# Side-chain substitutions in a minibinder against a helix-turn-helix regulator

Target, a helix-turn-helix transcriptional regulator from Sphingomonadales: MNADWMRTIERAELREGGKLFLLWSDGTAAELEAPSAKGPVTLGEWGHSLEWADGTELGADSLWLETLTAIGRDDARQFLQWRLANGLSLARAADELGLSRRTVAYYSNGTRPVPKAILLACKGWDASHPKRKAA

Starting design, a 70-residue minibinder: MEVSYEELKRRYRRHALRYLQRQIENFRRNNGGGEVSEEILEDYRADFEEDYPELVERHYRRYLRRRRRR

Predicted structure:
Amino acid sequence: MNADWMRTIERAELREGGKLFLLWSDGTAAELEAPSAKGPVTLGEWGHSLEWADGTELGADSLWLETLTAIGRDDARQFLQWRLANGLSLARAADELGLSRRTVAYYSNGTRPVPKAILLACKGWDASHPKRKAA
Amino acid sequence: MEVSYEELKRRYRRHALRYLQRQIENFRRNNGGGEVSEEILEDYRADFEEDYPELVERHYRRYLRRRRRR
Repeated sequence: MNADWMRTIERAELREGGKLFLLWSDGTAAELEAPSAKGPVTLGEWGHSLEWADGTELGADSLWLETLTAIGRDDARQFLQWRLANGLSLARAADELGLSRRTVAYYSNGTRPVPKAILLACKGWDASHPKRKAA
Repeated sequence: MEVSYEELKRRYRRHALRYLQRQIENFRRNNGGGEVSEEILEDYRADFEEDYPELVERHYRRYLRRRRRR
């Protein structure tokens, strides 16, 4: 059971009511709010992005975060978003949180619930590691 | 069109590297668009190399099952 941080989109369809259906490489299916982009949507190369006729492009990584929210896995979304926002690899995040790399991988790919204590630890980490990002 | 196992592996590595690049770019944007430190880049690359061999095999097997080799 290894990390699967590399999810790709296998199918995307615009549906009635301004909805966007996504089928992911791991079999996850979700319906999101479609962006305001115009025209039909197509898959980018190997499912790394979605592209609209008006030139709008959304990356699979952003869509996965939205997918986690849509399927009720906000715990996994929070953890993954924390890790990505701070530039933390699986190994580095594991070291920083005192967890195994395998456990961090399970939290990041959504296959294991993320305990509240871990989410609080992520927030504590942020407090002691000010981001370099400027507003 | 028919794609050999070796050719599919090479294509999959390219798209996997593109996914890695997209993760790094997303981090850059969230940090004001500045240069990403070499330490962070090396960490991301190490993660990729750790997981890539198994991911390639799993992806290829899934691809074969779903496409039925047209």

The site combined the target's N-terminal loop around Trp5, a loop bearing Trp46 and His48, and the region from Ala85 to Arg101. The binder's first helix lay against both tryptophans and reached target Ala85 to Gly87. Its second helix presented acidic side chains to target Arg92 and Arg101 and ran on past the N-terminal loop.

All structures and changes in binding described here came from computation, not experiment. Each candidate was built from and compared with the baseline, the best design up to that point.

## Around target Ala85 to Gly87

The first candidate, R28Y, replaced a first-helix arginine that had no lasting contact with the target. The predicted interaction benefited greatly. Tyr28 lay against target Asn86 and Gly87 and hydrogen-bonded to the backbone of Arg132. The binder also settled into a different position, bringing its Leu20 to target Trp5 and its Phe27 to target Leu84. A flat ring probably suited the backbone exposed at glycine, although the repositioning may have contributed. This candidate became the baseline.

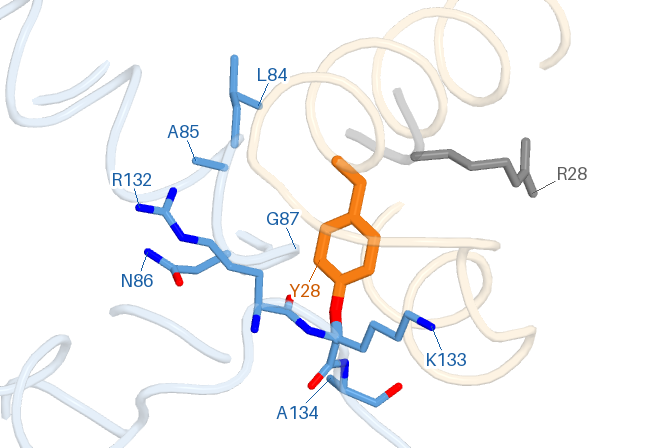
R28Y near target Asn86, Gly87 and Arg132, with the old binder overlaid on the new pose, the old side chain gray, the new one orange and target residues blue. Throughout, dashed lines are the polar contacts of just the one model drawn; the text goes by what most predictions agree on, which may be fewer bonds.

I40V shortened a second-helix residue that rested on target Gly87. The variant's predicted affinity decreased. Val40 still reached Gly87, but with one carbon fewer it may have covered that surface less fully. Ile40 was retained.

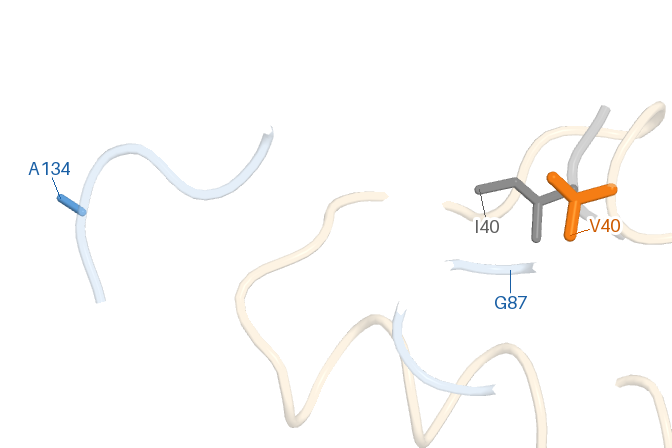
I40V beside target Gly87 and Ala134.

The next candidate combined F27H, G33N, R58K and R62V. Binder Phe27 had contacted target Leu65 and Leu84, loop residue Gly33 had grazed Lys133, Arg58 had rested on Met6, and Arg62 had formed a salt bridge with Glu10. Together, the substitutions improved modelled binding. His27 stayed against target Leu84 and hydrogen-bonded to Asp61, Asn33 bonded to the Ala85 backbone, and Lys58 paired with Asp4, while Val62 made no persistent contact. The new polar pairings plausibly outweighed the lost salt bridge, but no substitution could be credited individually. All four entered the baseline.

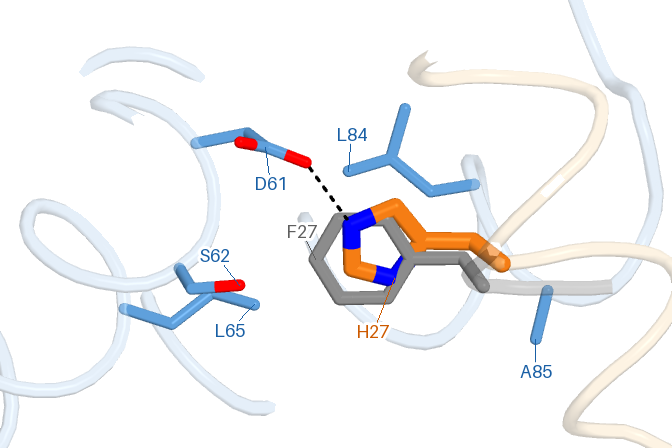
F27H among target Asp61, Leu65 and Leu84.

## The N-terminal segment and Trp46 of the target

L55I altered a second-helix leucine that only brushed target Asp4. Were the binder to take it on, essentially no change in binding would be expected. Ile55 contacted target Ala3, while hydrogen bonds from binder His15 to target Glu45 and binder Asn31 to target Lys131 disappeared. Isoleucine preserved the size and hydrophobicity of leucine, which may explain the tolerance. The baseline kept Leu55.

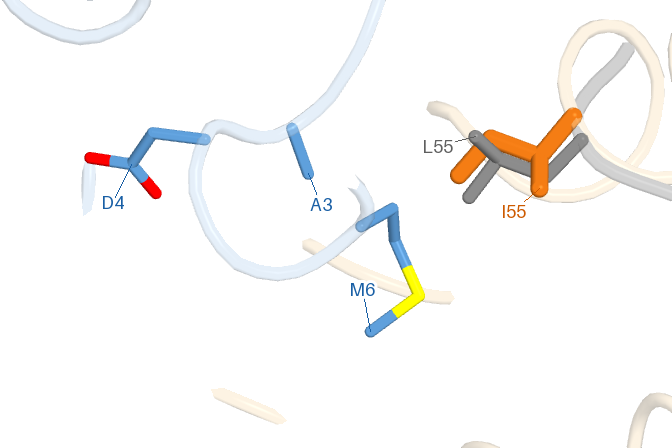
L55I near target Ala3, Asp4 and Met6.

A16F and E39Q were examined together. Binder Ala16, in the first helix, had lightly touched target Met6 and His48, and Glu39, in the second, had paired with Arg92. The combination severely impaired predicted binding. Phe16 found no stable partner, Gln39 only skimmed target Arg92, and the binder moved, separating its Leu8 from target Trp46. A bulky ring in a spot suited to alanine, the loss of a charge pair, or both could have been responsible. Neither was kept.

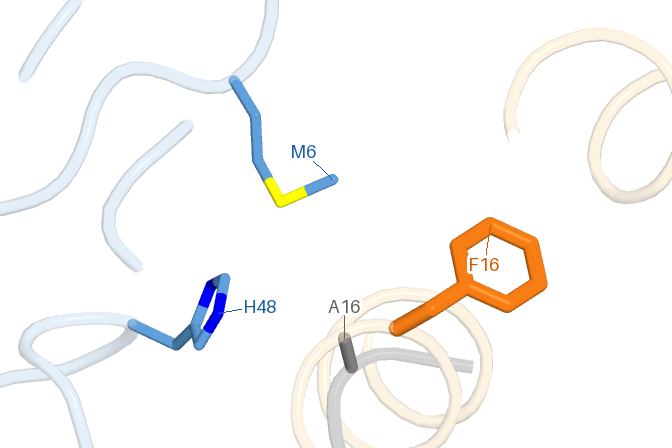
A16F near target Met6 and His48.

H59D put an acid in place of a second-helix histidine that lay against target Trp46. The modelled interaction suffered, and the candidate was set aside. Asp59 made only glancing contact with target Met6, Thr8 and Trp46, and binder Leu8 also lost Trp46. Although binder Tyr63 reached the tryptophan, its indole ring may have been left less well covered.

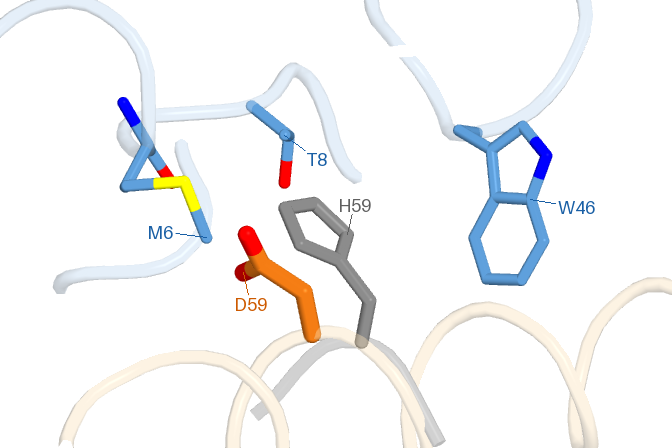
H59D near target Met6, Thr8 and Trp46.

L55I and H59D were then combined, replacing the leucine that brushed target Asp4 and the histidine against target Trp46. Predicted affinity fell. Ile55 and Asp59 merely grazed target Ala3 and Met6, respectively, and binder Leu8 again parted from Trp46. The result resembled H59D alone, suggesting that isoleucine offered no compensation. The baseline was unchanged.

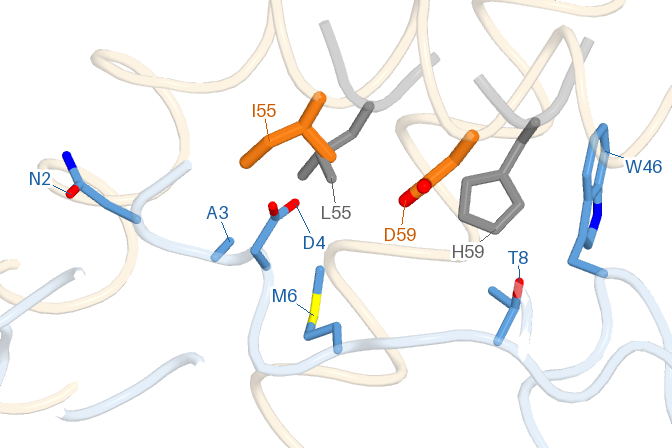
L55I and H59D beside target Ala3, Asp4, Met6 and Trp46.

H59D was next paired with L8F, in the first helix, so that both substitutions fell on residues touching target Trp46. Here computed binding improved. Phe8 held the tryptophan, binder Arg11 joined it, and Asp59 hydrogen-bonded to target Thr8. Because H59D alone had been unfavorable, L8F made the difference in this background, perhaps because its larger ring covered the indole and let the aspartate take a polar partner. L8F was never tested by itself. Both substitutions joined the baseline.

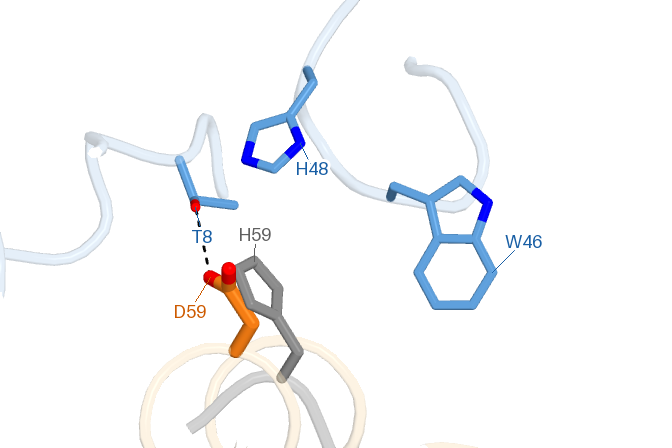
H59D with target Thr8, Trp46 and His48.

## Contacts spread along both binder helices

Y19Q, F48Q, E54H and R65L formed one candidate. In the first helix, Tyr19 had contacted target Met6 and His48 and hydrogen-bonded to the Asp61 backbone. In the second, Phe48 had grazed target Trp5 and Met6, Glu54 had rested on Met1 and Ala3, and Arg65 had paired with Glu10. Adopting the set would be expected to cause a large loss of binding. Gln19 retained only target His48 and Gln48 met Trp5, while His54 and Leu65 had no stable partners. The lost aromatic contact and salt bridge were likely contributors, though their shares were unresolved. The set was dropped.

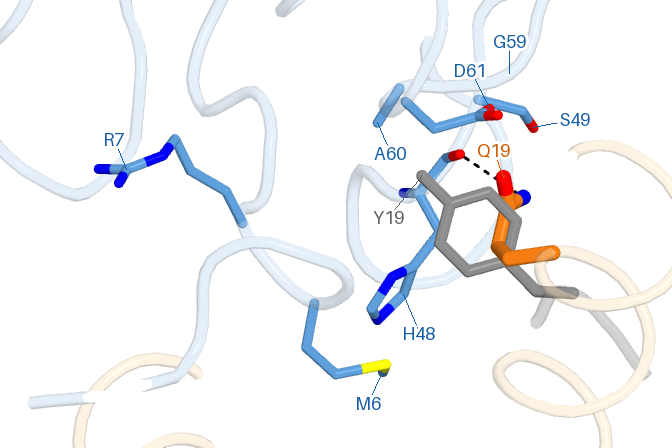
Y19Q near target Met6, His48 and Asp61.

Another candidate carried Y12F, E39K, D43E and R61G. Binder Tyr12 had lain against target Trp46, Glu39 and Asp43 had each paired with target Arg92, and binder Arg61 had no regular partner. This combination sharply impaired modelled binding and was discarded. Phe12 and Glu43 preserved the earlier contacts, but Lys39 lost target Arg92, and binder Lys58 lost target Asp4. Reversing the charge near an arginine was a plausible cause. Gly61, which remained out of contact, may also have destabilized the second helix.

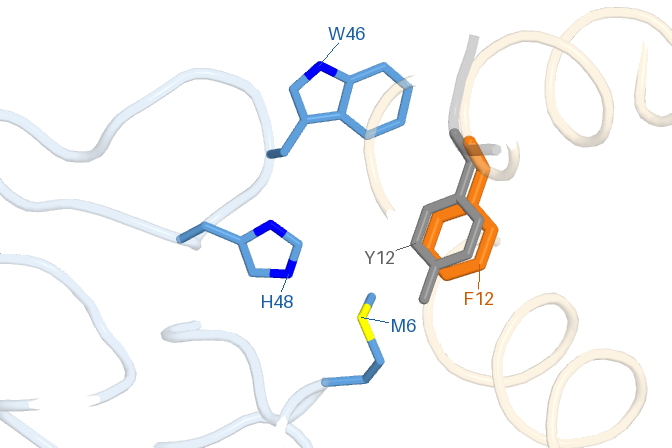
Y12F near target Met6, Trp46 and His48.

N33A and F48L replaced the loop asparagine bonded to the backbone of target Ala85 and the phenylalanine that skimmed target Trp5 and Met6. The predicted interaction was largely unaffected. Ala33 met target Lys131, Leu48 remained marginal, and binder Arg11 gained a salt bridge with target Glu45. Either the Asn33 hydrogen bond mattered little or the new contacts offset its loss. The baseline stood.

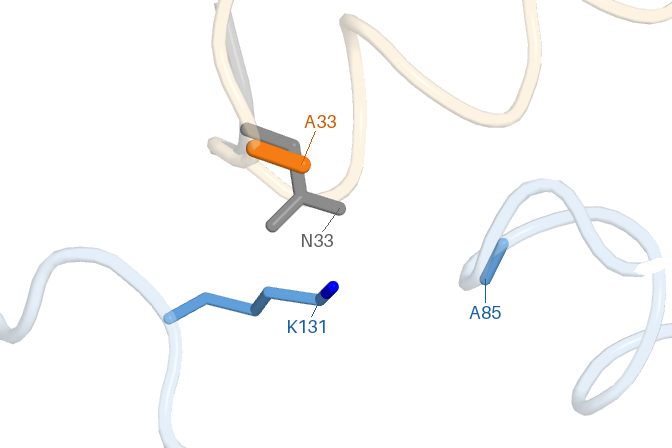
N33A between target Ala85 and Lys131.

## Target Gly87 to Ser89 and His48

Y44F removed the hydroxyl from a second-helix tyrosine that lay along target Gly87, Leu88 and Ser89 and hydrogen-bonded to the Leu88 backbone. The variant's predicted affinity was maintained. Phe44 covered the same residues without the hydrogen bond, suggesting that the ring supplied most of this position's value. With no clear gain, Tyr44 stayed.

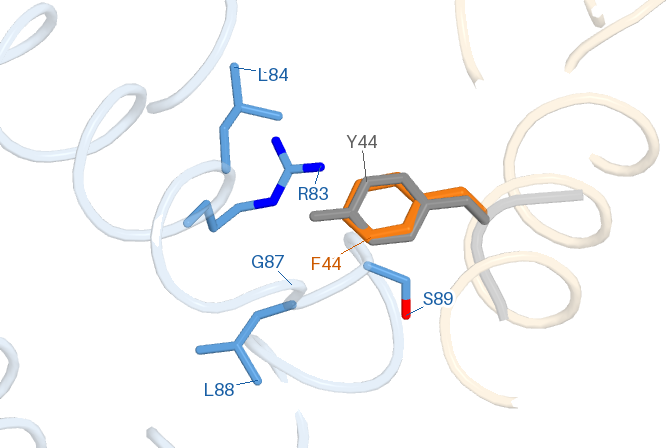
Y44F along target Gly87, Leu88 and Ser89.

Y44F, on that same stretch, was then combined with H15M. Binder His15, in the first helix, had contacted target Trp46 and His48 and hydrogen-bonded to the latter. For this pair, computed binding worsened. Met15 kept only Trp46, Phe44 extended its contacts to target Leu84, and binder Lys58 lost target Asp4. Since Y44F alone had been neutral, H15M was the likelier cause. Neither was carried forward.

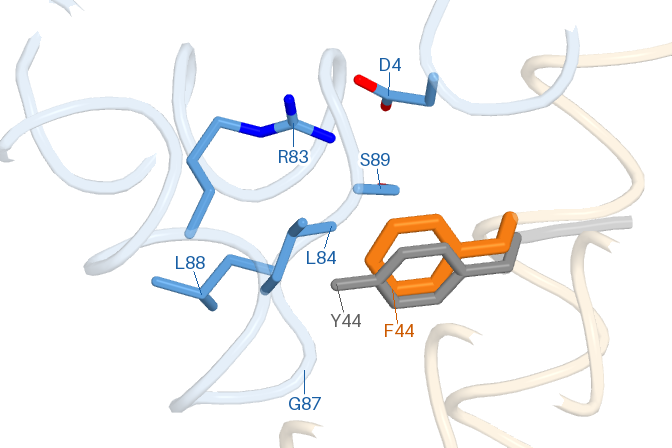
Y44F near target Leu84, Gly87, Leu88 and Ser89.

H15M was also made alone, removing the imidazole that touched target Trp46 and bonded to target His48. A large loss of binding was predicted, and His15 was kept. Met15 contacted target Glu45, Trp46 and His48 but formed no hydrogen bond, and binder Tyr19 lost target Met6. Both methionine variants thus pointed to a need for histidine's polar ring. The contacts did not explain why the loss was smaller alongside Y44F.

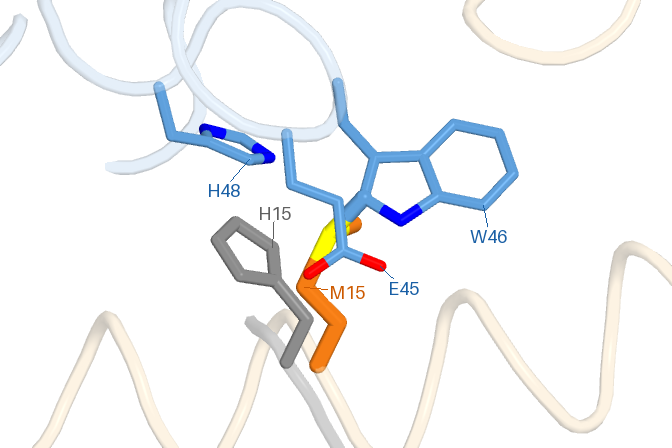
H15M beside target Glu45, Trp46 and His48.

## Around target Trp5 and Arg101

L20Y, E39V, E50Q and K58L were introduced together. Binder Leu20 had rested on target Trp5, Glu39 had paired with Arg92, and Glu50 had lain against Arg101. Binder Lys58 had formed a salt bridge with target Asp4 and hydrogen bonds to Thr8 and the Met6 backbone. The set impaired predicted binding. Tyr20 reached target Trp5 and Met6, and Gln50 stayed by Arg101, but Val39 lost contact and Leu58 only brushed Asp4 and Ser25. The missing charge pairs probably outweighed the added aromatic contact. None was retained.

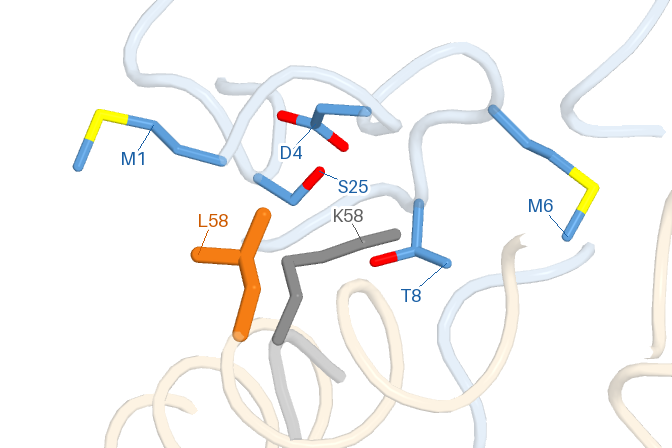
K58L near target Asp4, Met6, Thr8 and Ser25.

Y19E and I24T both lay in the first helix, where Tyr19 had linked target Met6, His48 and the Asp61 backbone and Ile24 had no consistent target contact. The modelled interaction suffered, so the baseline was kept. Glu19 touched target Trp5 instead of the former partners, and Thr24 remained unengaged. As with glutamine, a smaller polar side chain seemed a poor replacement for the tyrosine, although a contribution from I24T could not be excluded.

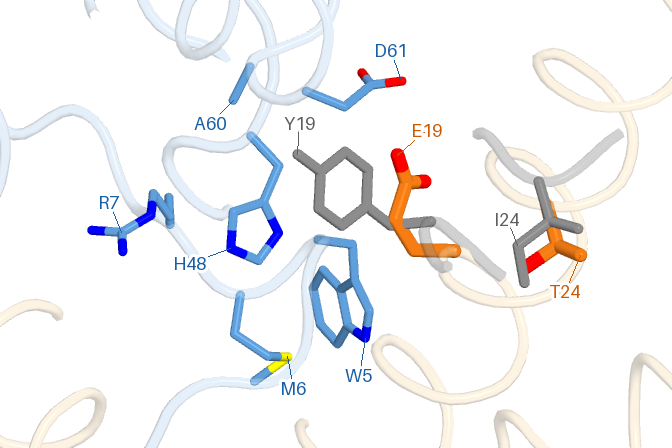
Y19E and I24T near target Trp5, Met6, His48 and Asp61.

E50R and D51Q replaced neighboring acids in the second helix. Glu50 had rested against target Arg101, while Asp51 had formed a salt bridge with it, hydrogen-bonded to target Trp5 and touched Ala3. Predicted affinity decreased. Arg50 placed a positive charge close to target Arg101. Gln51 kept Ala3 and bonded to the target's Asp4 backbone, but lost Trp5 and Arg101. Exchanging attraction for repulsion was the likely reason, and both acids were retained.

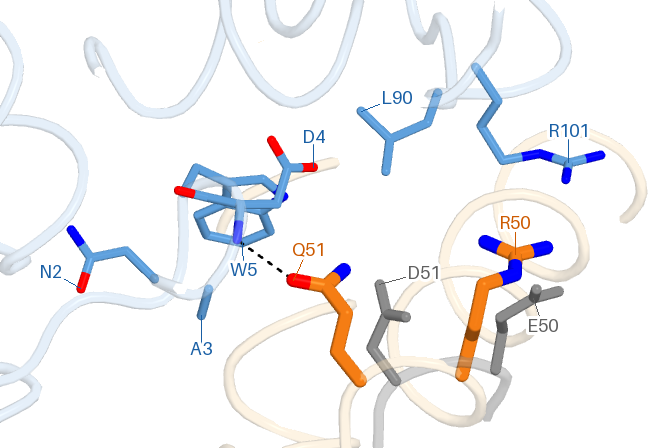
E50R and D51Q near target Asp4, Trp5 and Arg101.

F8N was paired with D47E. Binder Phe8 had covered target Trp46. Asp47, in the second helix, had contacted target Trp5, Ser89 and Leu90, hydrogen-bonded to the Leu90 and Ala91 backbone, and paired with Arg101. Computed binding worsened markedly, and the pair was rejected. Asn8 scarcely reached Trp46, and binder Arg11 lost that contact too. Glu47 preserved most of the aspartate's interactions, though not that with target Trp5. Uncovering Trp46 appeared the likelier cause, but the longer acid may have shared the cost.

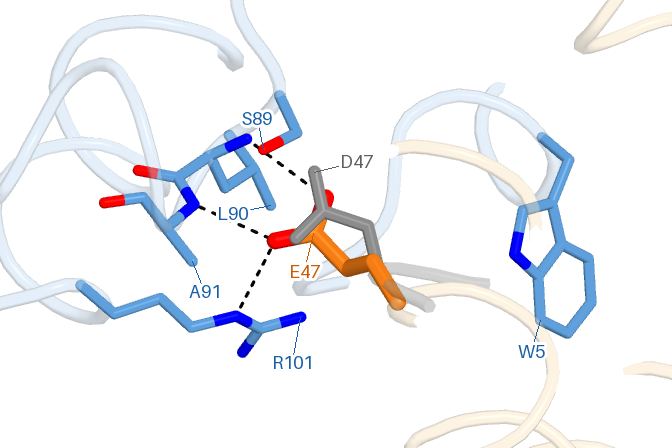
D47E among target Trp5, Ser89, Leu90, Ala91 and Arg101.

## The resulting design and the target's preferences

The best design overall carried L8F, F27H, R28Y, G33N, R58K, H59D and R62V. It was predicted to bind far better than the starting design, with a confidently modelled interface.

Its sequence: MEVSYEEFKRRYRRHALRYLQRQIENHYRNNGNGEVSEEILEDYRADFEEDYPELVEKDYRVYLRRRRRR

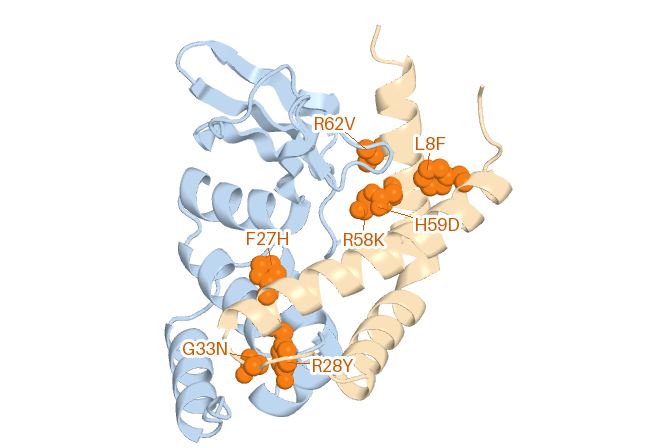
The whole final complex, with the target pale blue, the binder pale orange and side chains differing from the start shown as orange spheres.

The predictions favored rings on the target's exposed aromatic and backbone surfaces. Binder Tyr28 over target Asn86 and Gly87, and binder His15 against target Trp46 and His48, had the clearest support from single substitutions. Phe8 suited target Trp46, and Asp59 was favored only in its company. Nearer target Gly87, binder position 44 accepted tyrosine or phenylalanine, while position 40 preferred isoleucine to valine.

Evidence from combined substitutions, and therefore less certain, favored binder Tyr19 between target Met6 and His48, and His27 beside target Asp61. It also favored matched charges: acids at binder positions 39 and 43 for target Arg92, acids at 47, 50 and 51 for target Arg101, Lys58 for target Asp4 and Arg65 for target Glu10. Binder positions 33, 48 and 55 tolerated modest changes.

The modelled results argued against methionine at binder position 15, small polar replacements for the rings at 8 and 19, and neutral or positive residues in place of the acids facing the target's arginines. More tentatively, they also disfavored bulk at position 16 and glycine within the second helix.